The surface we are looking at is a largely hydrophobic stretch of helices, edged with polar and charged side chains. It belongs to a B12-binding N-terminal domain-containing protein from Alkalibaculum, and a nanobody covers it. Every structure and binding outcome here is computed, and none comes from an experiment.

Here is the target: MIDYEGFSKALGKLHEEEALRLAHEFINSDPNEEEEKLFMKAAQNGIDTVAEQFEMRKYSVGELIYAKEILSQIMDMILPKMHAVES

And here is the starting nanobody: QVQLVESGGGSVQAGGSLRLSCAASGYTSSIYLMGWFRQAPGKEREGVAALATGDGSTYYADSVKGRFTVSLDNAKNTVYLQMNSLKPEDTALYYCAAAHFVVRGSLLEGLFSYWGQGTQVTVSA

Here is the predicted structure of the unmutated complex.
């Protein structure tokens, strides 16, 4: 079972190890297209939290860049294995 | 995983117009923000304009508001920068960039994961 809420929270709190672990579990579960869409939405929801913390000045530009680096690692892990890619 | 190719650069006299294109390929469904940066000789690269792919929201540097328009053709995965009323100060190497997410302050260089090679725009007085 894919833990979309846990992934969103881990990413929003910049918990790198947990976010990477959940992304690994997601892609190794052989997700269908709907599950892939839900996971990508969970990623955006987590990033929305980072953006909110930045606007409230609880996070700095450094945290935004860290979030980007975590998400980039996740995309490198999962995108090669996901369904239909428009090129 | 995403490749960006700019085109449309060139030379034009002040007051003229150019339209830049940036064709994206690869896993483009993961891209939520596309934008344009520019770098003039001896200056740091600066954000020019960006477009959120989900809701179409646009962001502009103050120096180009009212003159430049960013737009997206979803069917072609191509973002455009329409540059009107060009000034010599707009002379720069223009880069297309893409990011996996949208944040306020989306014109921050460090948030973009993919970059094109750049296309030169030269505006003569």
């Amino acid at each position: 079972m894919i833990d979309y809420e846990g992934f969103s929270k881990a990413l929003g709190k910049l918990h790198e190890e947990e976010a990477l672990r959940l992304a690994h579990e997601f892609i190794n579960s052989d997700p269908n297209e709907e599950e892939e869409k839900l996971f990508m939405k969970a990623a955006q929801n987590g990033i929305d939290t980072v953006a909110e913390q930045f606007e409230m000045r609880k996070y700095s530009v450094g945290e935004l860049i860290y979030a980007k680096e975590i998400l980039s690692q996740i995309m490198d892990m999962i995108l090669p294995k996901m369904h239909a890619v428009e090129s | 995983q995403v490749q960006l190719v700019e085109s449309g650069g060139g030379s034009v006299q002040a007051g003229g117009s150019l339209r830049l294109s940036c064709a994206a390929s690869g896993y483009t469904s993961s891209i939520y923000l596309m934008g344009w940066f520019r770098q003039a000789p001896g200056k740091e690269r600066e954000g020019v304009a960006a477009l959120a792919t989900g809701d179409g929201s646009t962001y502009y540097a103050d120096s180009v508001k009212g003159r430049f328009t960013v737009s997206l053709d979803n069917a072609k995965n191509t973002v455009y920068l329409q540059m009107n009323s060009l000034k010599p100060e707009d002379t720069a190497l223009y880069y297309c960039a893409a990011a996996h997410f949208v944040v306020r302050g989306s014109l921050l260089e460090g948030l973009f994961s993919y970059w094109g090679q750049g296309t030169q725009v030269t505006v003569s007085a």

Numbering runs sequentially along each chain, with no antibody scheme. At the outset, the binder's CDR3 lies across target I47, V61, L64, I65, K68, L71 and M75, while its CDR1 reaches Q44 and L79. We compare each mutant with the parent, meaning the best design so far.

We begin with Y32S, which is predicted to be neutral for binding. The CDR1 tyrosine rests against target Q44, whereas serine only grazes it. Binder R104 also loses its salt bridge to target E55, so neither contact seems essential.

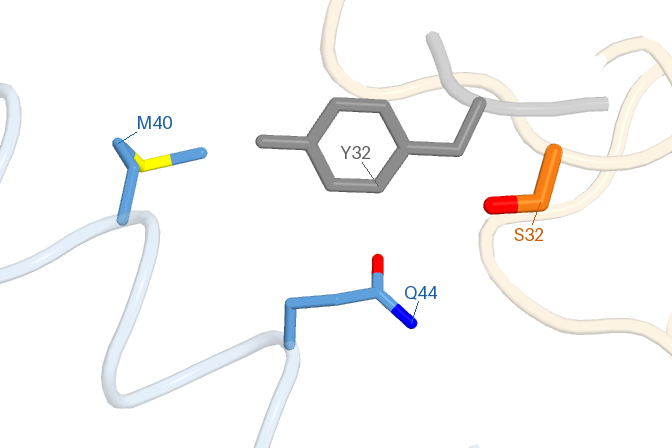
Y32S beside target M40 and Q44, with the old side chain gray, the new one orange and target residues blue. Here and below, any dashes link polar atoms that lie close in one sampled model; the text follows the consensus of the predictions, so the two can differ.

The mutant T28I/R104G/G110P/F112Y is classed as neutral for predicted affinity. Glycine gives up the E55 salt bridge, while proline settles against target I65 and makes a backbone hydrogen bond to K68. Positions 28 and 112 still touch little or nothing. Gains and losses may be cancelling.

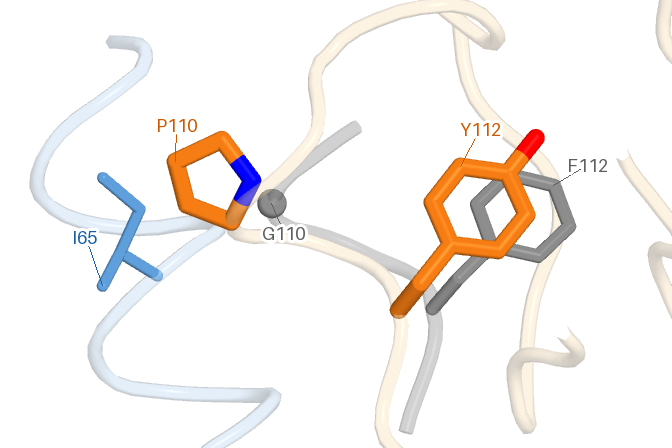
G110P and F112Y, with target I65.

With T28K, computed binding is essentially unchanged. Neither threonine nor lysine holds a steady target contact from this CDR1 position, and the R104 salt bridge again disappears without evident cost.

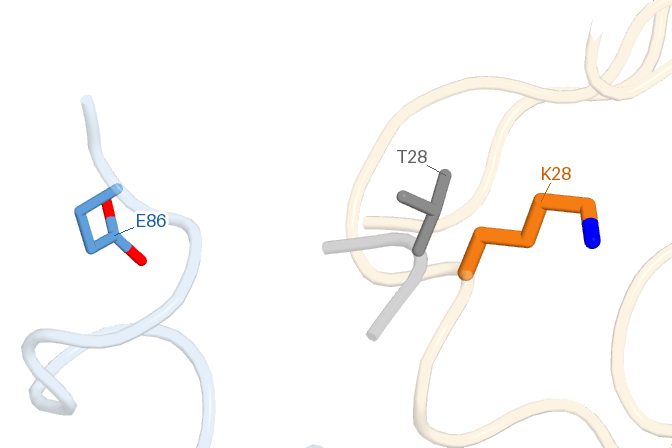
T28K, with target E86.

Following F112L, the nanobody is expected to bind far less tightly, and it cannot be placed reliably on the target. The phenylalanine only brushes target K68, so direct contacts don't explain this. Perhaps the ring supports the shape of CDR3.

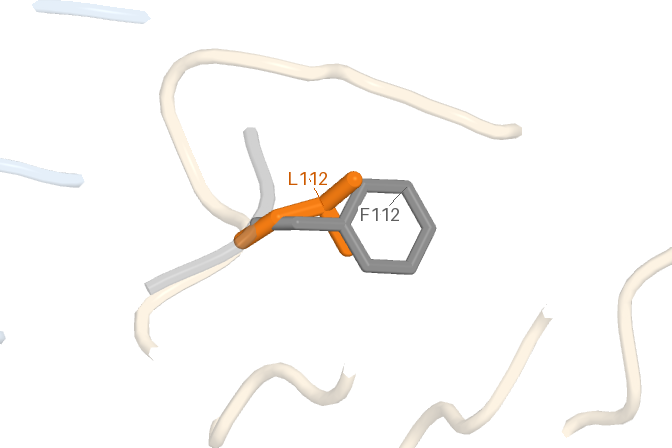
F112L, with the mutant laid onto the parent's pose.

Incorporating Y32L leaves predicted affinity about where it was. Leucine, like serine, makes only glancing contact with target Q44, while binder Y27 picks up P80. Position 32 appears tolerant.

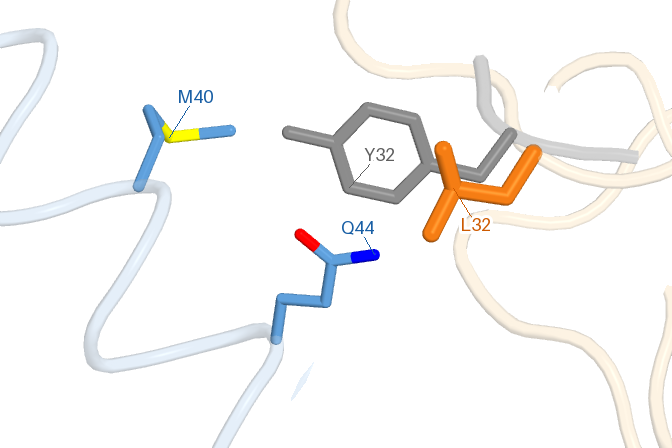
Y32L, with target M40 and Q44.

We try L111Y, and modelled binding drops. The CDR3 leucine nestles against target L64 and I65, but the tyrosine mutant has no dependable pose. A longer ring with a polar tip may fit poorly against this aliphatic patch.

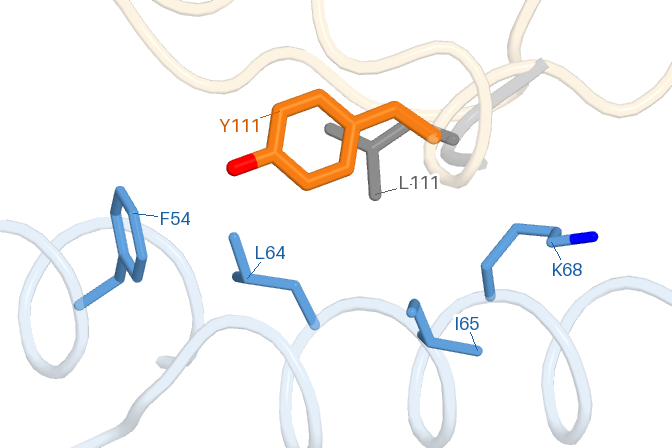
L111Y, with target F54, L64, I65 and K68.

For binding to the target, Y32H/H100W/G110A/F112Y is predicted to be beneficial, and it becomes the parent. Histidine 100 lay against target L71 and M75; tryptophan spreads over K68, L71 and S72. Alanine 110 meets I65 and hydrogen-bonds through its backbone to K68, while H32 and Y112 touch only lightly. Binder Y27 gains target M40, though S113 loses its hydrogen bond to S72. More nonpolar surface plausibly helps, but no single substitution can take the credit.

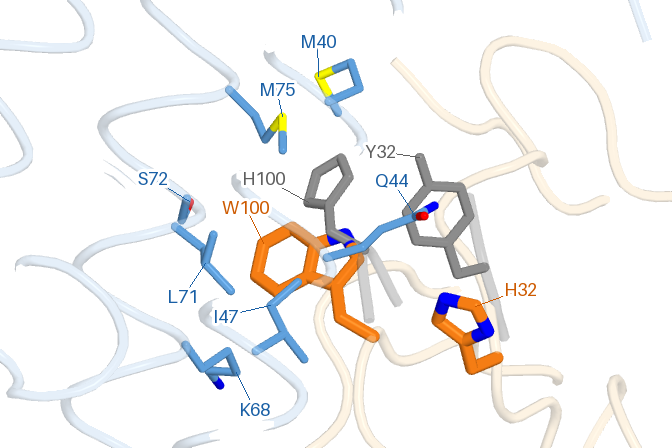
H100W and Y32H, with target M40, Q44, I47, K68, L71, S72 and M75.

H32S/W100E/F101Y/Y112R is classed as strongly reducing predicted affinity, and its pose is unresolved. In the parent, F101 sits among target I47, V50, L64, A67 and K68. Adding a hydroxyl there, or putting charges in place of the rings at 100 and 112, could each be costly.

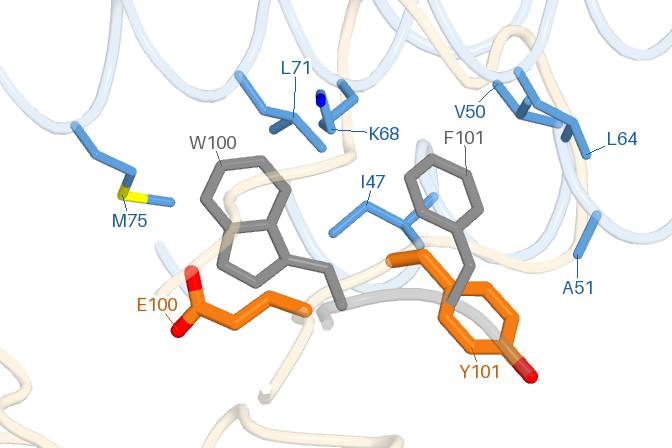
F101Y and W100E laid onto the parent's pose, with target I47, V50, L64, K68 and L71 among the residues shown.

With F101V, computed binding is weaker than the parent's. Of the phenylalanine's partners, valine keeps only target I47, and binder W100 trades K68 for M75. The smaller side chain probably leaves the hydrophobic pocket underfilled.

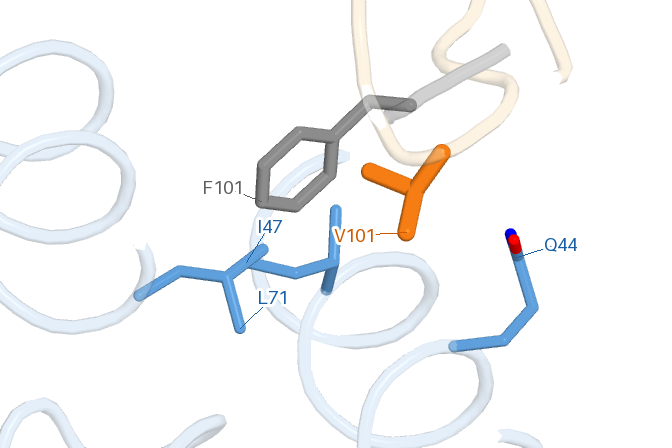
F101V, with the old binder laid onto the new pose, beside target Q44, I47 and L71.

Following V103A, we expect looser binding. This CDR3 valine contacts target A51, F54 and L64, whereas alanine just skims F54, and the R104 salt bridge goes too. In this pose, valine's extra methyl groups seem to provide useful packing.

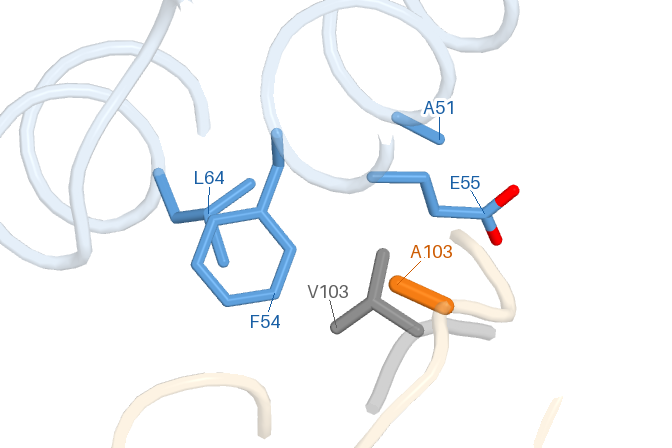
V103A, with target A51, F54, E55 and L64.

Incorporating W100Y/F101L/L111V/Y112K sharply reduces predicted affinity and leaves no trustworthy pose. The side chains facing target L71, I47 and L64 all shrink, and position 112 loses its ring. We cannot separate these effects.

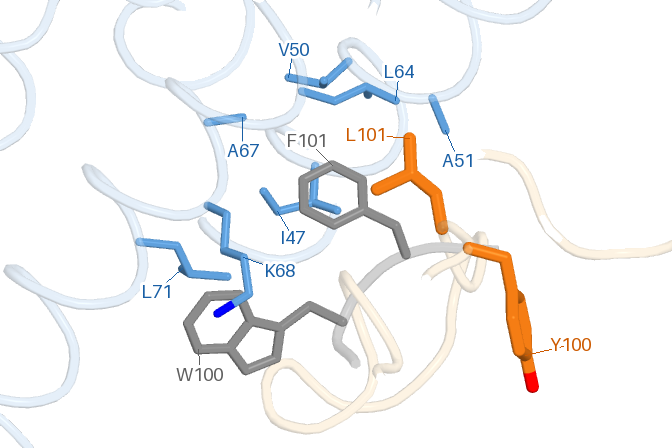
F101L and W100Y, with target I47, V50, A51, L64, A67, K68 and L71.

We try F101V/L108Q, and binding falls in the model. Valine again retains only target I47, while glutamine preserves the leucine's contact with V61. Since F101V is detrimental by itself, we need not blame the glutamine.

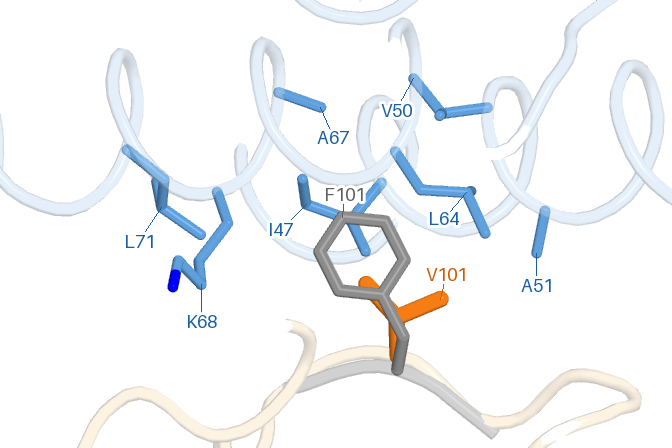
F101V, with target I47, V50, A51, L64, A67, K68 and L71.

L33Q/F101V is predicted to be highly beneficial, and it becomes the parent. The pose shifts: V101 leaves the phenylalanine's pocket to lie against target Q44, I47 and L71. Binder W100 moves off K68 and S72 and gains M75 and L79, and V102 forms a backbone hydrogen bond to Q44.

Notice that neither leucine nor glutamine at CDR1 position 33 makes a steady target contact. Yet L33Q is all that separates this mutant from F101V alone, so it may act indirectly, by changing how the loops sit. We have not seen what it does without the valine.

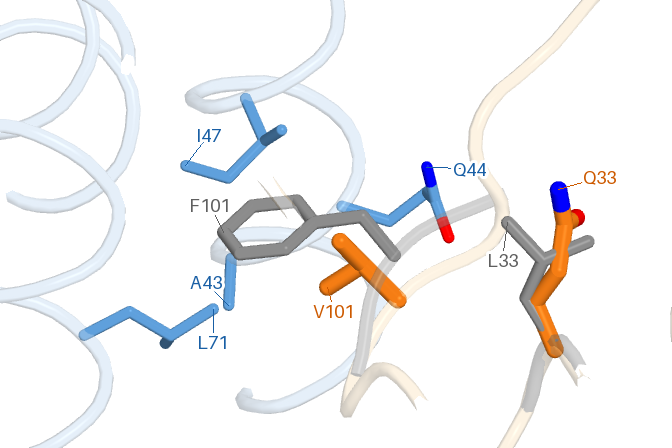
F101V and L33Q, with the old binder laid onto the new pose, beside target A43, Q44, I47 and L71.

S30E is classed as enhancing predicted affinity, and we carry it forward. Serine hardly reaches target L79 and A84, while glutamate lies against both, probably through its methylene groups. Binder T28 gains a hydrogen bond to S87, although R104 loses a salt bridge to D48. Reach may matter more than charge here.

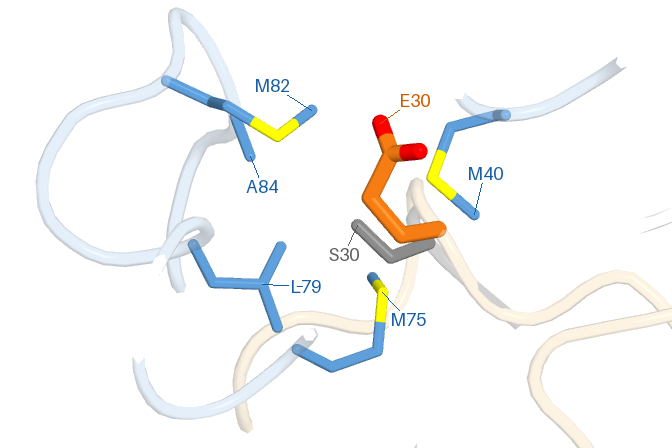
S30E, with target M40, M75, L79, M82 and A84.

With Y112F, computed binding is far weaker than the parent's. Both rings only graze target K68, though binder L111 loses contact with I47. That hardly explains so large an effect. The starting design had phenylalanine here, so the hydroxyl may support CDR3 specifically in this later arrangement.

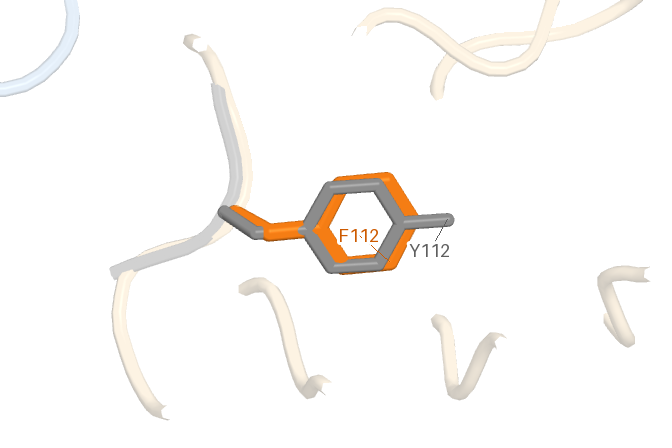
Y112F in close-up, with no target residue near enough to be drawn.

Following A99F/W100N, binding is expected to be much looser. Phenylalanine reaches target K68 and L71, where alanine had no steady contact, but asparagine keeps only M75 of the tryptophan's partners. Binder L108 and A110 also lose F54 and L64, respectively. The new ring apparently cannot replace the old one, and may itself disturb the loop.

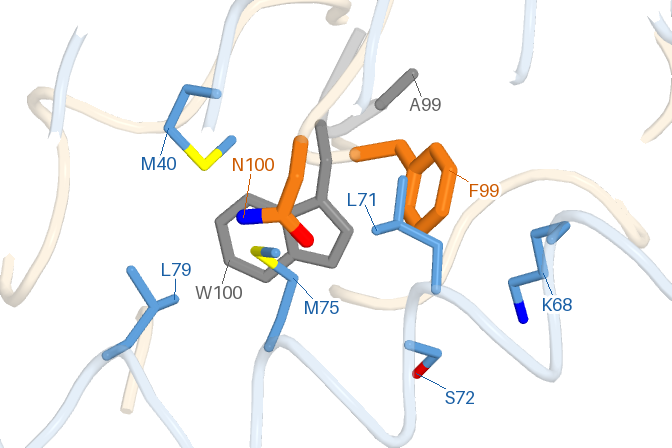
W100N and A99F, with target M40, K68, L71, S72, M75 and L79.

Incorporating G26W/A110P lowers predicted affinity. Proline keeps alanine's contact with target L64. Tryptophan leans on S87, but the glycine's backbone hydrogen bonds to that residue vanish, as do the bonds from binder T28 to S87 and Q1 to D76. That pattern suggests a disturbed CDR1, although neither substitution is isolated.

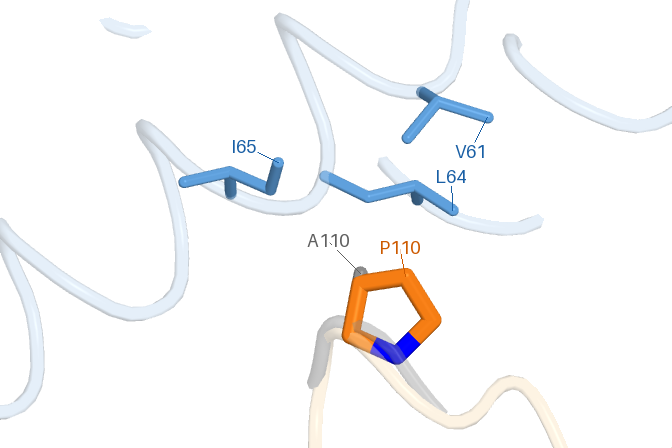
A110P, with target V61, L64 and I65.

We try Y27W/L108I, and modelled binding drops steeply, with no reliable pose. In the parent, Y27 rests against target L79 and E86, and L108 against F54 and L64. A larger ring or a branch nearer the backbone could spoil either fit.

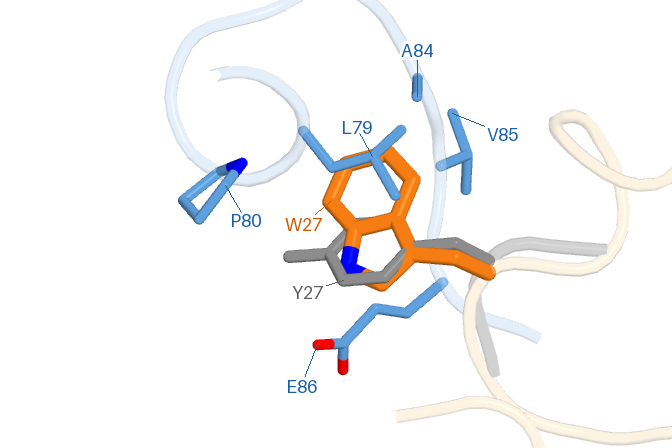
Y27W laid onto the parent's pose, with target L79, P80, A84, V85 and E86.

The best design is therefore the S30E mutant, which carries S30E/Y32H/L33Q/H100W/F101V/G110A/F112Y relative to the start. It is predicted to bind far better than the starting nanobody, and its modelled interface is confident.

Here is its sequence: QVQLVESGGGSVQAGGSLRLSCAASGYTSEIHQMGWFRQAPGKEREGVAALATGDGSTYYADSVKGRFTVSLDNAKNTVYLQMNSLKPEDTALYYCAAAWVVVRGSLLEALYSYWGQGTQVTVSA

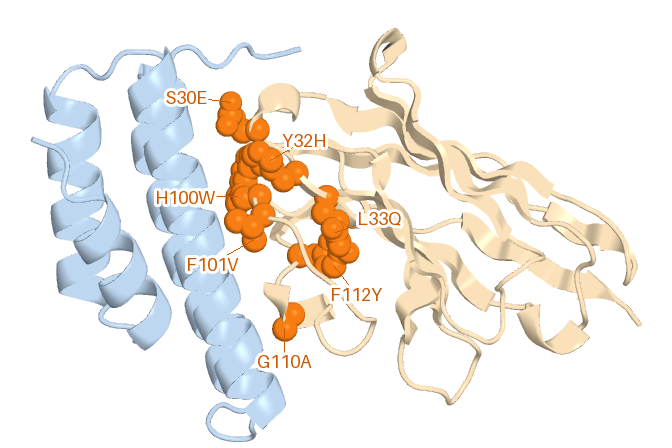
The final complex, with the target pale blue, the binder pale orange and side chains that differ from the start as orange spheres.

So what does this target want? The predictions favor a CDR3 that covers its hydrophobic helices. That means a broad aromatic at binder position 100 over target L71, M75 and L79, leucines at 108 and 111 over F54, L64 and I47, and alanine at 110 against L64. Valine at 101 is favored when paired with Q33; with L33, the larger phenylalanine does better. Tyrosine is preferred at 112 despite its minimal contact.

Around that core, the models favor glutamate at binder position 30 reaching target L79 and A84, and keeping Y27 against L79 and E86. Hydrogen bonds secure the edges, from binder G26 and T28 to target S87, V102 to Q44, S113 to S72 and Q1 to D76. Position 32 looks permissive in the starting pose, and R104's salt bridges look dispensable.

The predictions argue against tyrosine at 111, against trimming V103, at least in the earlier pose, and against removing the ring at 112. Small polar residues at 100 and tryptophan at 26 or 27 also look unpromising, though we see those only in combinations.